Interviewer: The target is the endoribonuclease YbeY from Gammaproteobacteria, with this sequence: MLIRDLEVQRIIDSQFLPADEELQLWLETALIDYSHDAEVLIRIVDSQEITSLNKQYRHKTGSTNILSFPLEMIEGVPGLYILGDLVICAEVLEREAREQKKTLNEHWAHIVIHGILHLIGFDHINEKDATEMEAKEINVLHQLQIDNPYQEKEVNG

The starting minibinder is: PREDLTPEERRRIIRAIYAIASALLEELERAGVPPAEARKIARDAVRRGYMIFLQEFSPGLPELQ

Modelled complex:
Amino acid sequence: MLIRDLEVQRIIDSQFLPADEELQLWLETALIDYSHDAEVLIRIVDSQEITSLNKQYRHKTGSTNILSFPLEMIEGVPGLYILGDLVICAEVLEREAREQKKTLNEHWAHIVIHGILHLIGFDHINEKDATEMEAKEINVLHQLQIDNPYQEKEVNG
Amino acid sequence: PREDLTPEERRRIIRAIYAIASALLEELERAGVPPAEARKIARDAVRRGYMIFLQEFSPGLPELQ
Repeated sequence: MLIRDLEVQRIIDSQFLPADEELQLWLETALIDYSHDAEVLIRIVDSQEITSLNKQYRHKTGSTNILSFPLEMIEGVPGLYILGDLVICAEVLEREAREQKKTLNEHWAHIVIHGILHLIGFDHINEKDATEMEAKEINVLHQLQIDNPYQEKEVNG
Repeated sequence: PREDLTPEERRRIIRAIYAIASALLEELERAGVPPAEARKIARDAVRRGYMIFLQEFSPGLPELQ
């Protein structure tokens, strides 16, 4: 049985954050086809912290919804299966869910799964890779009973 | 921040960080620390070393975002 370890650091206090059990389920579902043990750290922060990290490590101004820090996997280090870290700004996710008319839970699931796929090496630098990554995201979310996030729904006419 | 590392040099430094953490993990286990706790401590050491590496060499984050 493959290891799926999760560490969650809640830097902000909010009753709307996903439970550890939900985050664990999303991690396990996203990695269902991943053939190695993995540990992920999720750090949930405010906009001030993510803005600072965005400038320091991405050299960009302003906030963002998520930053991913993949670590290179090094063979021969038993017990150290670090896939990487995700830093997520809860405030930005809340705003995005409202603007996109998604439930907060659906948006959290999408963003976390998106981040995990980046950690295992998916990207969307070109159209072909973006299509492949989106297809994987849709499939993972469907297993969680969450509608396709890239499909805009009609809102009354 | 220093930006003159080759990809090969970067990999060797990261491997060194892991080697240090692996030695720590071995000693924690030898001391009787429960395996899950020992792994958490060793992983934290890797993460701290990696963050220092990123800060000192400022190679930027991967384009994965």

Designer: Every structure and binding effect discussed here is predicted by computation, not measured in a laboratory.

Interviewer: What happens with R47A+P62E?

Designer: It comes out far behind the starting design, our reference, in the prediction. Binder R47, on helix 2, forms salt bridges with target E39 and D85 and rests against L41, while loop residue P62 only grazes the target. The candidate has no reliable pose. Losing arginine's charge and reach is the likelier cause, though the edits are not separated.

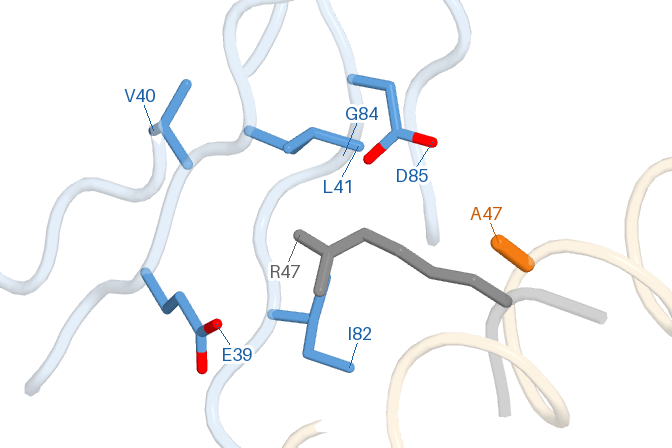
R47A near target E39, L41 and D85, with the old side chain gray, the new one orange and target residues blue. Throughout, dashed lines are the polar contacts of just the one model drawn; the text follows the consensus of the predictions, so the two can differ.

Interviewer: And P59W?

Designer: The prediction puts it behind. Neither proline nor tryptophan at this binder loop position holds a steady contact with the target, so the contacts do not explain the drop.

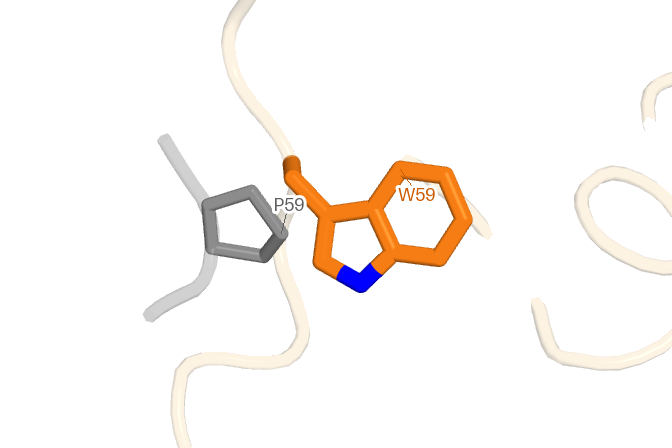
P59W, with no target residue close enough to be drawn.

Interviewer: How does R43M+Q65Y fare?

Designer: This candidate also comes out behind. On binder helix 2, M43 still packs against target E39 and I82, but loses arginine's salt bridge to D5 and hydrogen bond to the G79 backbone. At the binder's tip, Y65 trades a backbone hydrogen bond to target H124 for contacts with N65, H110, I111 and H114. Those may not make up for the charge lost beside an acidic patch.

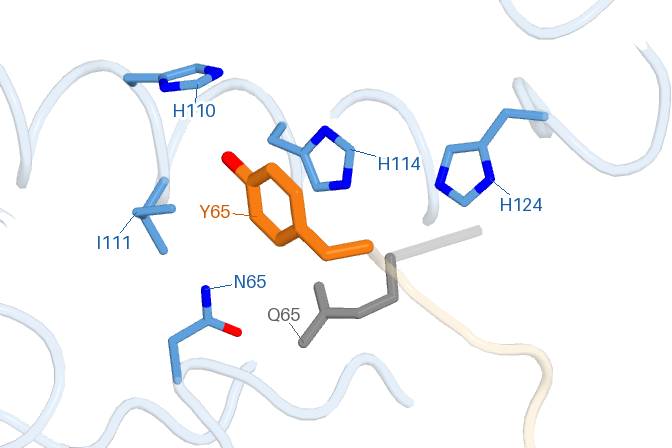
Q65Y near target N65, H110, H114 and H124, with the old binder laid onto the new pose.

Interviewer: What about P62E+E63D?

Designer: It falls behind in the prediction. Both positions lie in the binder's tail and hardly engage the target before or after. Elsewhere, binder R43 loses its salt bridge to target D5, which may matter more than the tail's own contacts.

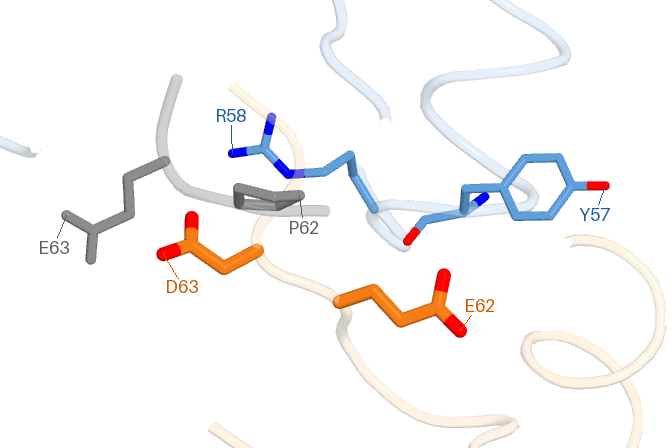
P62E+E63D near target Y57 and R58, with the old binder laid onto the new pose.

Interviewer: What does Y18Q do?

Designer: It comes out behind the reference. Binder Y18, on helix 1, lies against I74, V77 and L80 in a hydrophobic target loop. Glutamine keeps I74 and V77 but loses L80, and binder R43 trades its salt bridge with target D5 for one with E39. In this pose, the ring's broader coverage seems useful.

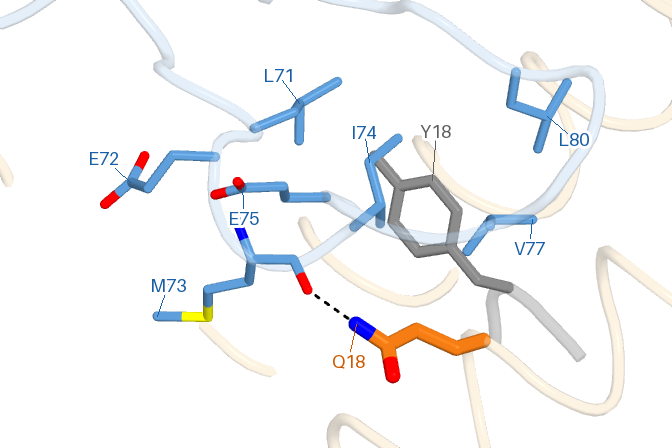
Y18Q beside target I74, V77 and L80.

Interviewer: And R43A+R47K?

Designer: The prediction leaves it far behind, with no dependable pose. These binder arginines pair with target D5, E39 and D85. Alanine removes one charge and lysine reshapes the other, which plausibly undoes the anchoring of helix 2.

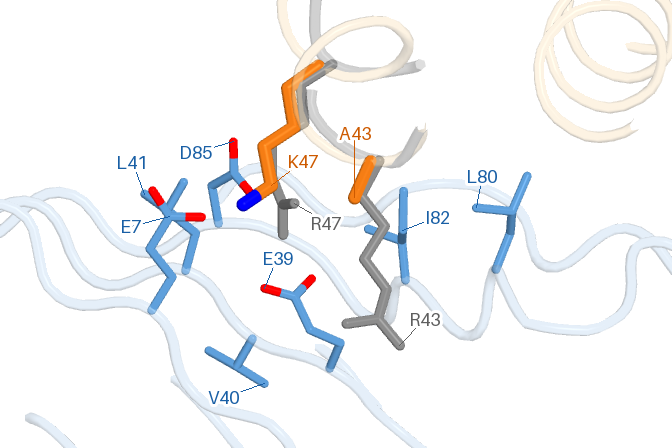
R43A+R47K near target E39, L41, I82 and D85, with the variant laid onto the earlier design's pose.

Interviewer: Where does L25D+K40L land?

Designer: Far behind in the prediction, again without a trustworthy pose. Binder L25, on helix 1, brushes target P78, G79 and L80, and binder K40, on helix 2, forms a salt bridge with target E7. The edits put a charge beside a nonpolar patch and remove one beside an acid. Either could be responsible.

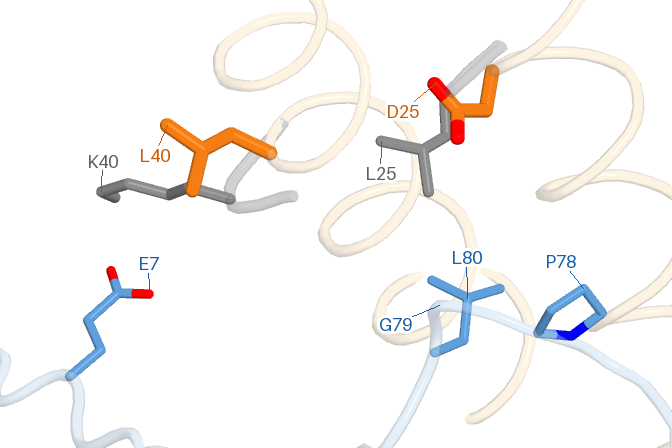
L25D+K40L near target E7, P78, G79 and L80.

Interviewer: What about L25I?

Designer: It comes out behind, even though isoleucine packs against target L80 where leucine only skims it. The contacts do not account for that. Isoleucine's branching near the backbone may suit the helix less well.

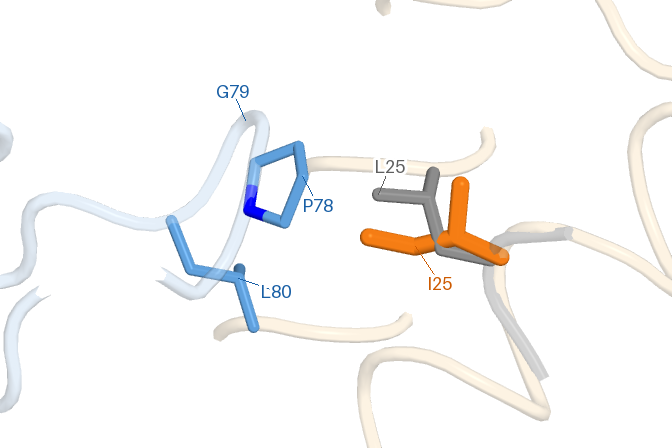
L25I beside target P78, G79 and L80.

Interviewer: How does R43K+E63D do?

Designer: The prediction has this one behind too. Binder K43 forms a salt bridge with target E39 and still packs on I82, but arginine's links to D5 and the G79 backbone are gone. In the tail, D63 gains a salt bridge to target R58. Lysine may be unable to span the same partners, though the tail edit clouds the comparison.

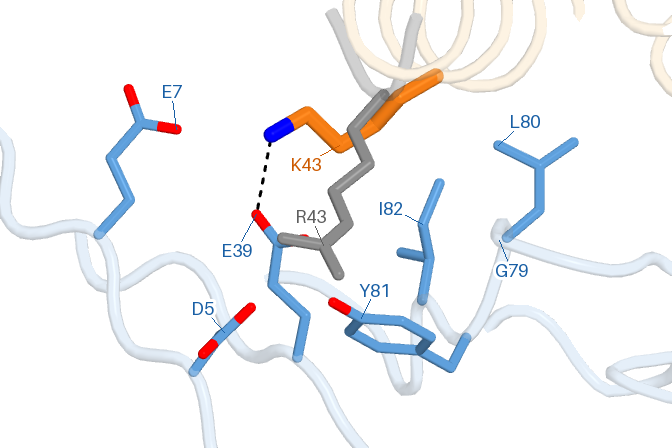
R43K near target D5, E39, G79 and I82.

Interviewer: And R47K alone?

Designer: It comes out behind, and its pose is uncertain. Lysine keeps the charge, so this suggests that charge alone is insufficient. Arginine's longer reach and broad, hydrogen-bonding tip probably help it engage target E39 and D85 together.

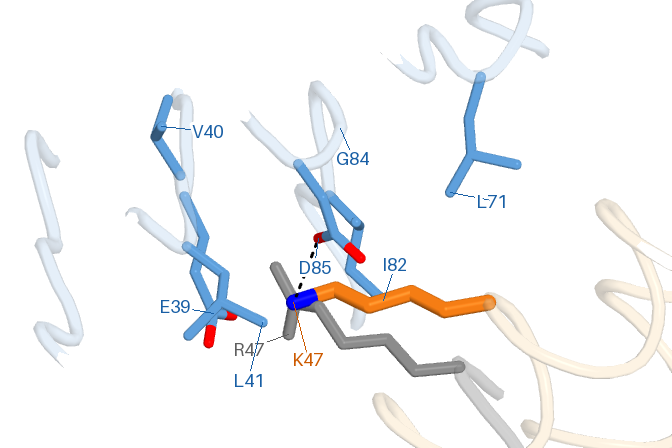
R47K near target E39, L41 and D85.

Interviewer: What happens with Q55G+S58P?

Designer: This candidate comes out ahead in the prediction and becomes the reference. Both edits sit in the loop after binder helix 2. G55 drops glutamine's faint contact with target Q56 and Y57, and P58 just grazes D85, but the pose shifts. Binder R39 now pairs with target D5, and binder R43 with E7 and E39, while binder R47 lets go of E39. Binder P59 now sits against target L53, F69 and V87. Glycine allows unusual backbone turns and proline restricts them, so together they may reshape the loop.

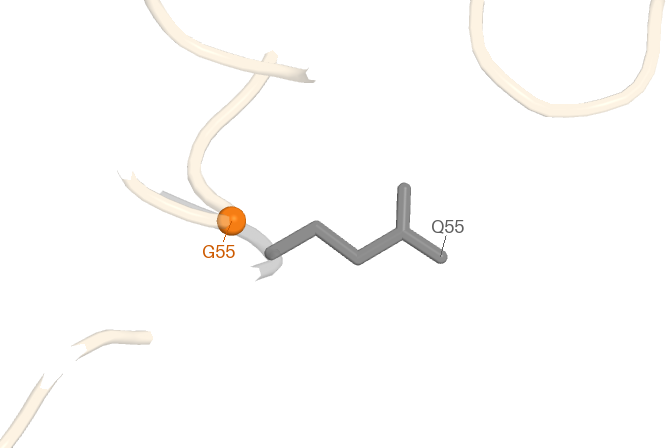
Q55G, with the old binder laid onto the new pose and no target residue close enough to be drawn.

Interviewer: On that reference, what does A19M+P59R do?

Designer: It drops behind in the prediction. On binder helix 1, M19 reaches target V77, where alanine has no steady contact. But R59 gives up proline's packing on target L53, F69 and V87, only brushing F69 and P70, and the pose moves. A charged side chain probably suits that hydrophobic patch poorly, although neither edit is isolated.

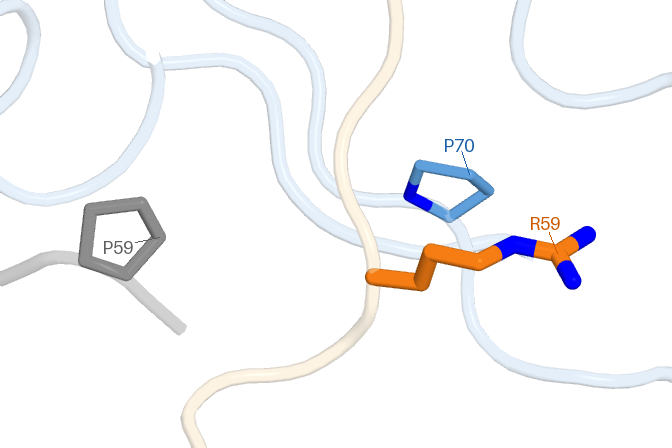
P59R near target P70, with the old binder laid onto the new pose.

Interviewer: How does P59W fare on this reference?

Designer: It comes out about level, so we keep proline. Tryptophan now reaches the target, covering proline's patch plus R43, Y57 and D85, with hydrogen bonds to D85 and Q9. Meanwhile, binder R43 loses its salt bridge to target E7, and binder Y50 its hydrogen bond to the E72 backbone. Gains and losses may cancel.

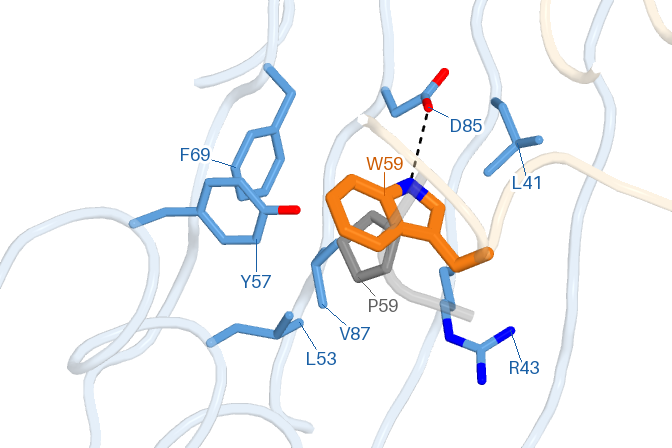
P59W among target R43, L53, Y57, F69, D85 and V87, with the old binder laid onto the new pose.

Interviewer: And Y18Q here?

Designer: This time the prediction puts it ahead, and it joins Q55G+S58P in the reference. Glutamine again loses target L80, but now packs on M73 as well as I74 and V77, and hydrogen-bonds to the I74 backbone. Binder R11 and R15 also gain contacts with that loop. The shifted pose seems to give the amide a backbone partner it lacks in the starting pose, which could explain the opposite outcomes.

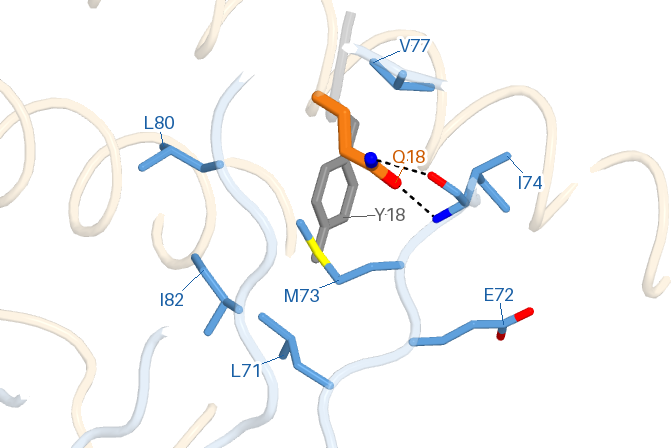
Y18Q beside target M73, I74, V77 and L80.

Interviewer: What about A16R+P59W?

Designer: It finishes roughly even in the prediction, and the reference stays. Binder position 16, on helix 1, has no steady target contact with either residue. W59 extends proline's packing on target F69, D85 and V87 to R43 and L53, and hydrogen-bonds to D85. Binder contacts with target V77 and L80 slip away, perhaps offsetting that.

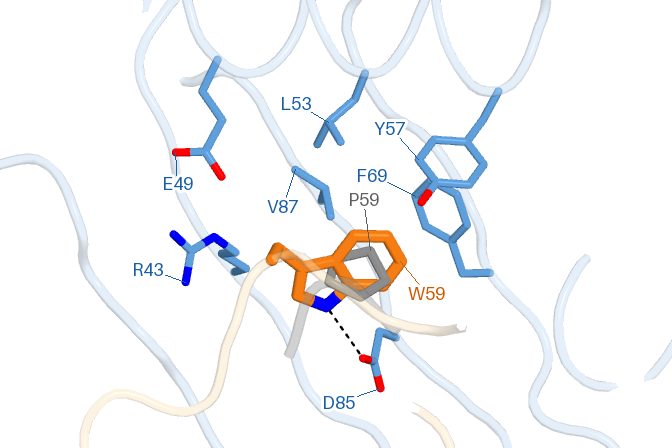
P59W among target R43, L53, F69, D85 and V87.

Interviewer: And P59W without A16R?

Designer: About level again in the prediction, so it is not kept, and A16R appears to make little difference. Tryptophan covers the same patch and bonds to target D85, while binder R15 loses target V77 and binder R39 loses L80. A larger footprint at one position need not improve the whole design.

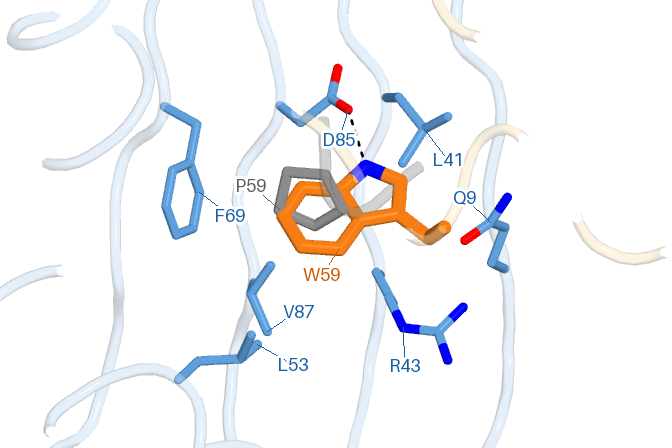
P59W near target Q9, L41, R43, L53, F69, D85 and V87.

Interviewer: What does A19L do?

Designer: It comes out behind. Leucine packs against target V77, which alanine hardly reaches, but binder I14, R15 and L25 lose their packing on target E72, V77 and L80, respectively. Despite new hydrogen bonds nearby, the extra bulk may disturb how helix 1 meets the loop.

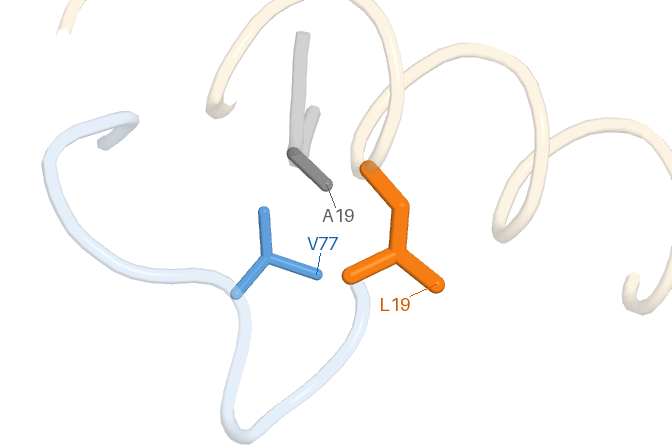
A19L beside target V77.

Interviewer: How does G49L+P59W fare?

Designer: It comes out ahead in the prediction and becomes the reference. W59 makes its familiar contacts, including the hydrogen bond to target D85, and also reaches L41 and bonds to Q9 through its backbone. At the binder's N-terminus, P1 meets target Q56 and Y57, and E3 bonds to H59. Position 49, on helix 2, has no steady target contact before or after. Since P59W alone is level, G49L seems to supply the difference, possibly only alongside tryptophan. Leucine favors a helix more than glycine does, so it may steady the binder itself.

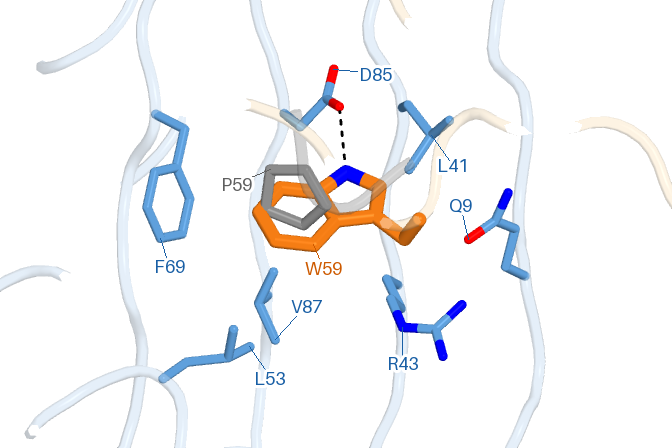
P59W among target Q9, L41, R43, L53, F69, D85 and V87.

Interviewer: Which design is best overall?

Designer: That one, carrying Y18Q+G49L+Q55G+S58P+P59W. It comes out far ahead of the start in the prediction, with a confidently modelled interface. Its sequence is: PREDLTPEERRRIIRAIQAIASALLEELERAGVPPAEARKIARDAVRRLYMIFLGEFPWGLPELQ

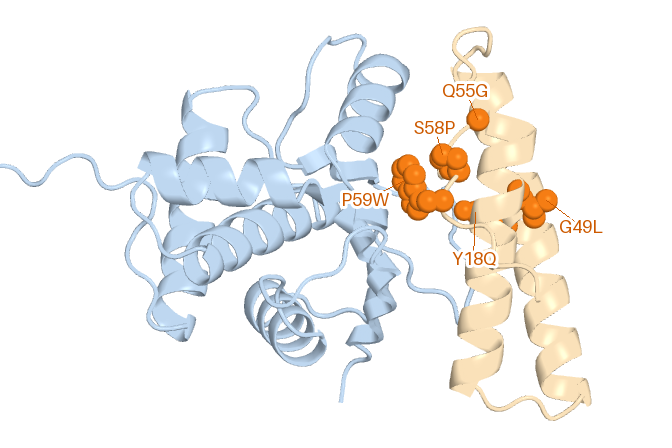
The final complex, with the target pale blue, the binder pale orange and side chains that differ from the start as orange spheres.

Interviewer: So what does this target want from a binder?

Designer: The predictions favor a positively charged helix 2 facing the target's acidic strands. Binder R39 and R43 pair with target D5 and E39, K40 with E7, and R47 with D85. Arginine is preferred at 43 and 47, where every candidate with a replacement falls behind, though only R47K is tested alone.

Along the target loop from L71 to I82, they favor close packing with well-placed polar groups. Binder I14, L25, V46 and Y50 supply packing, R10 and R15 pair with target E72 and E75, and Q18 bonds to the loop's backbone, paying off only after the pose shifts.

In the binder's own loop, they favor G55 and P58 together, with a nonpolar ring at 59 against target L53, F69 and V87. Proline serves there, and tryptophan moves ahead only with leucine at 49.

The predictions argue against stripping charge from helix 2, adding bulk at 19 or putting isoleucine at 25. Candidates with a charge at 25 or 59, or with edits in the tail from 62 onward, also trail, though those changes never come singly.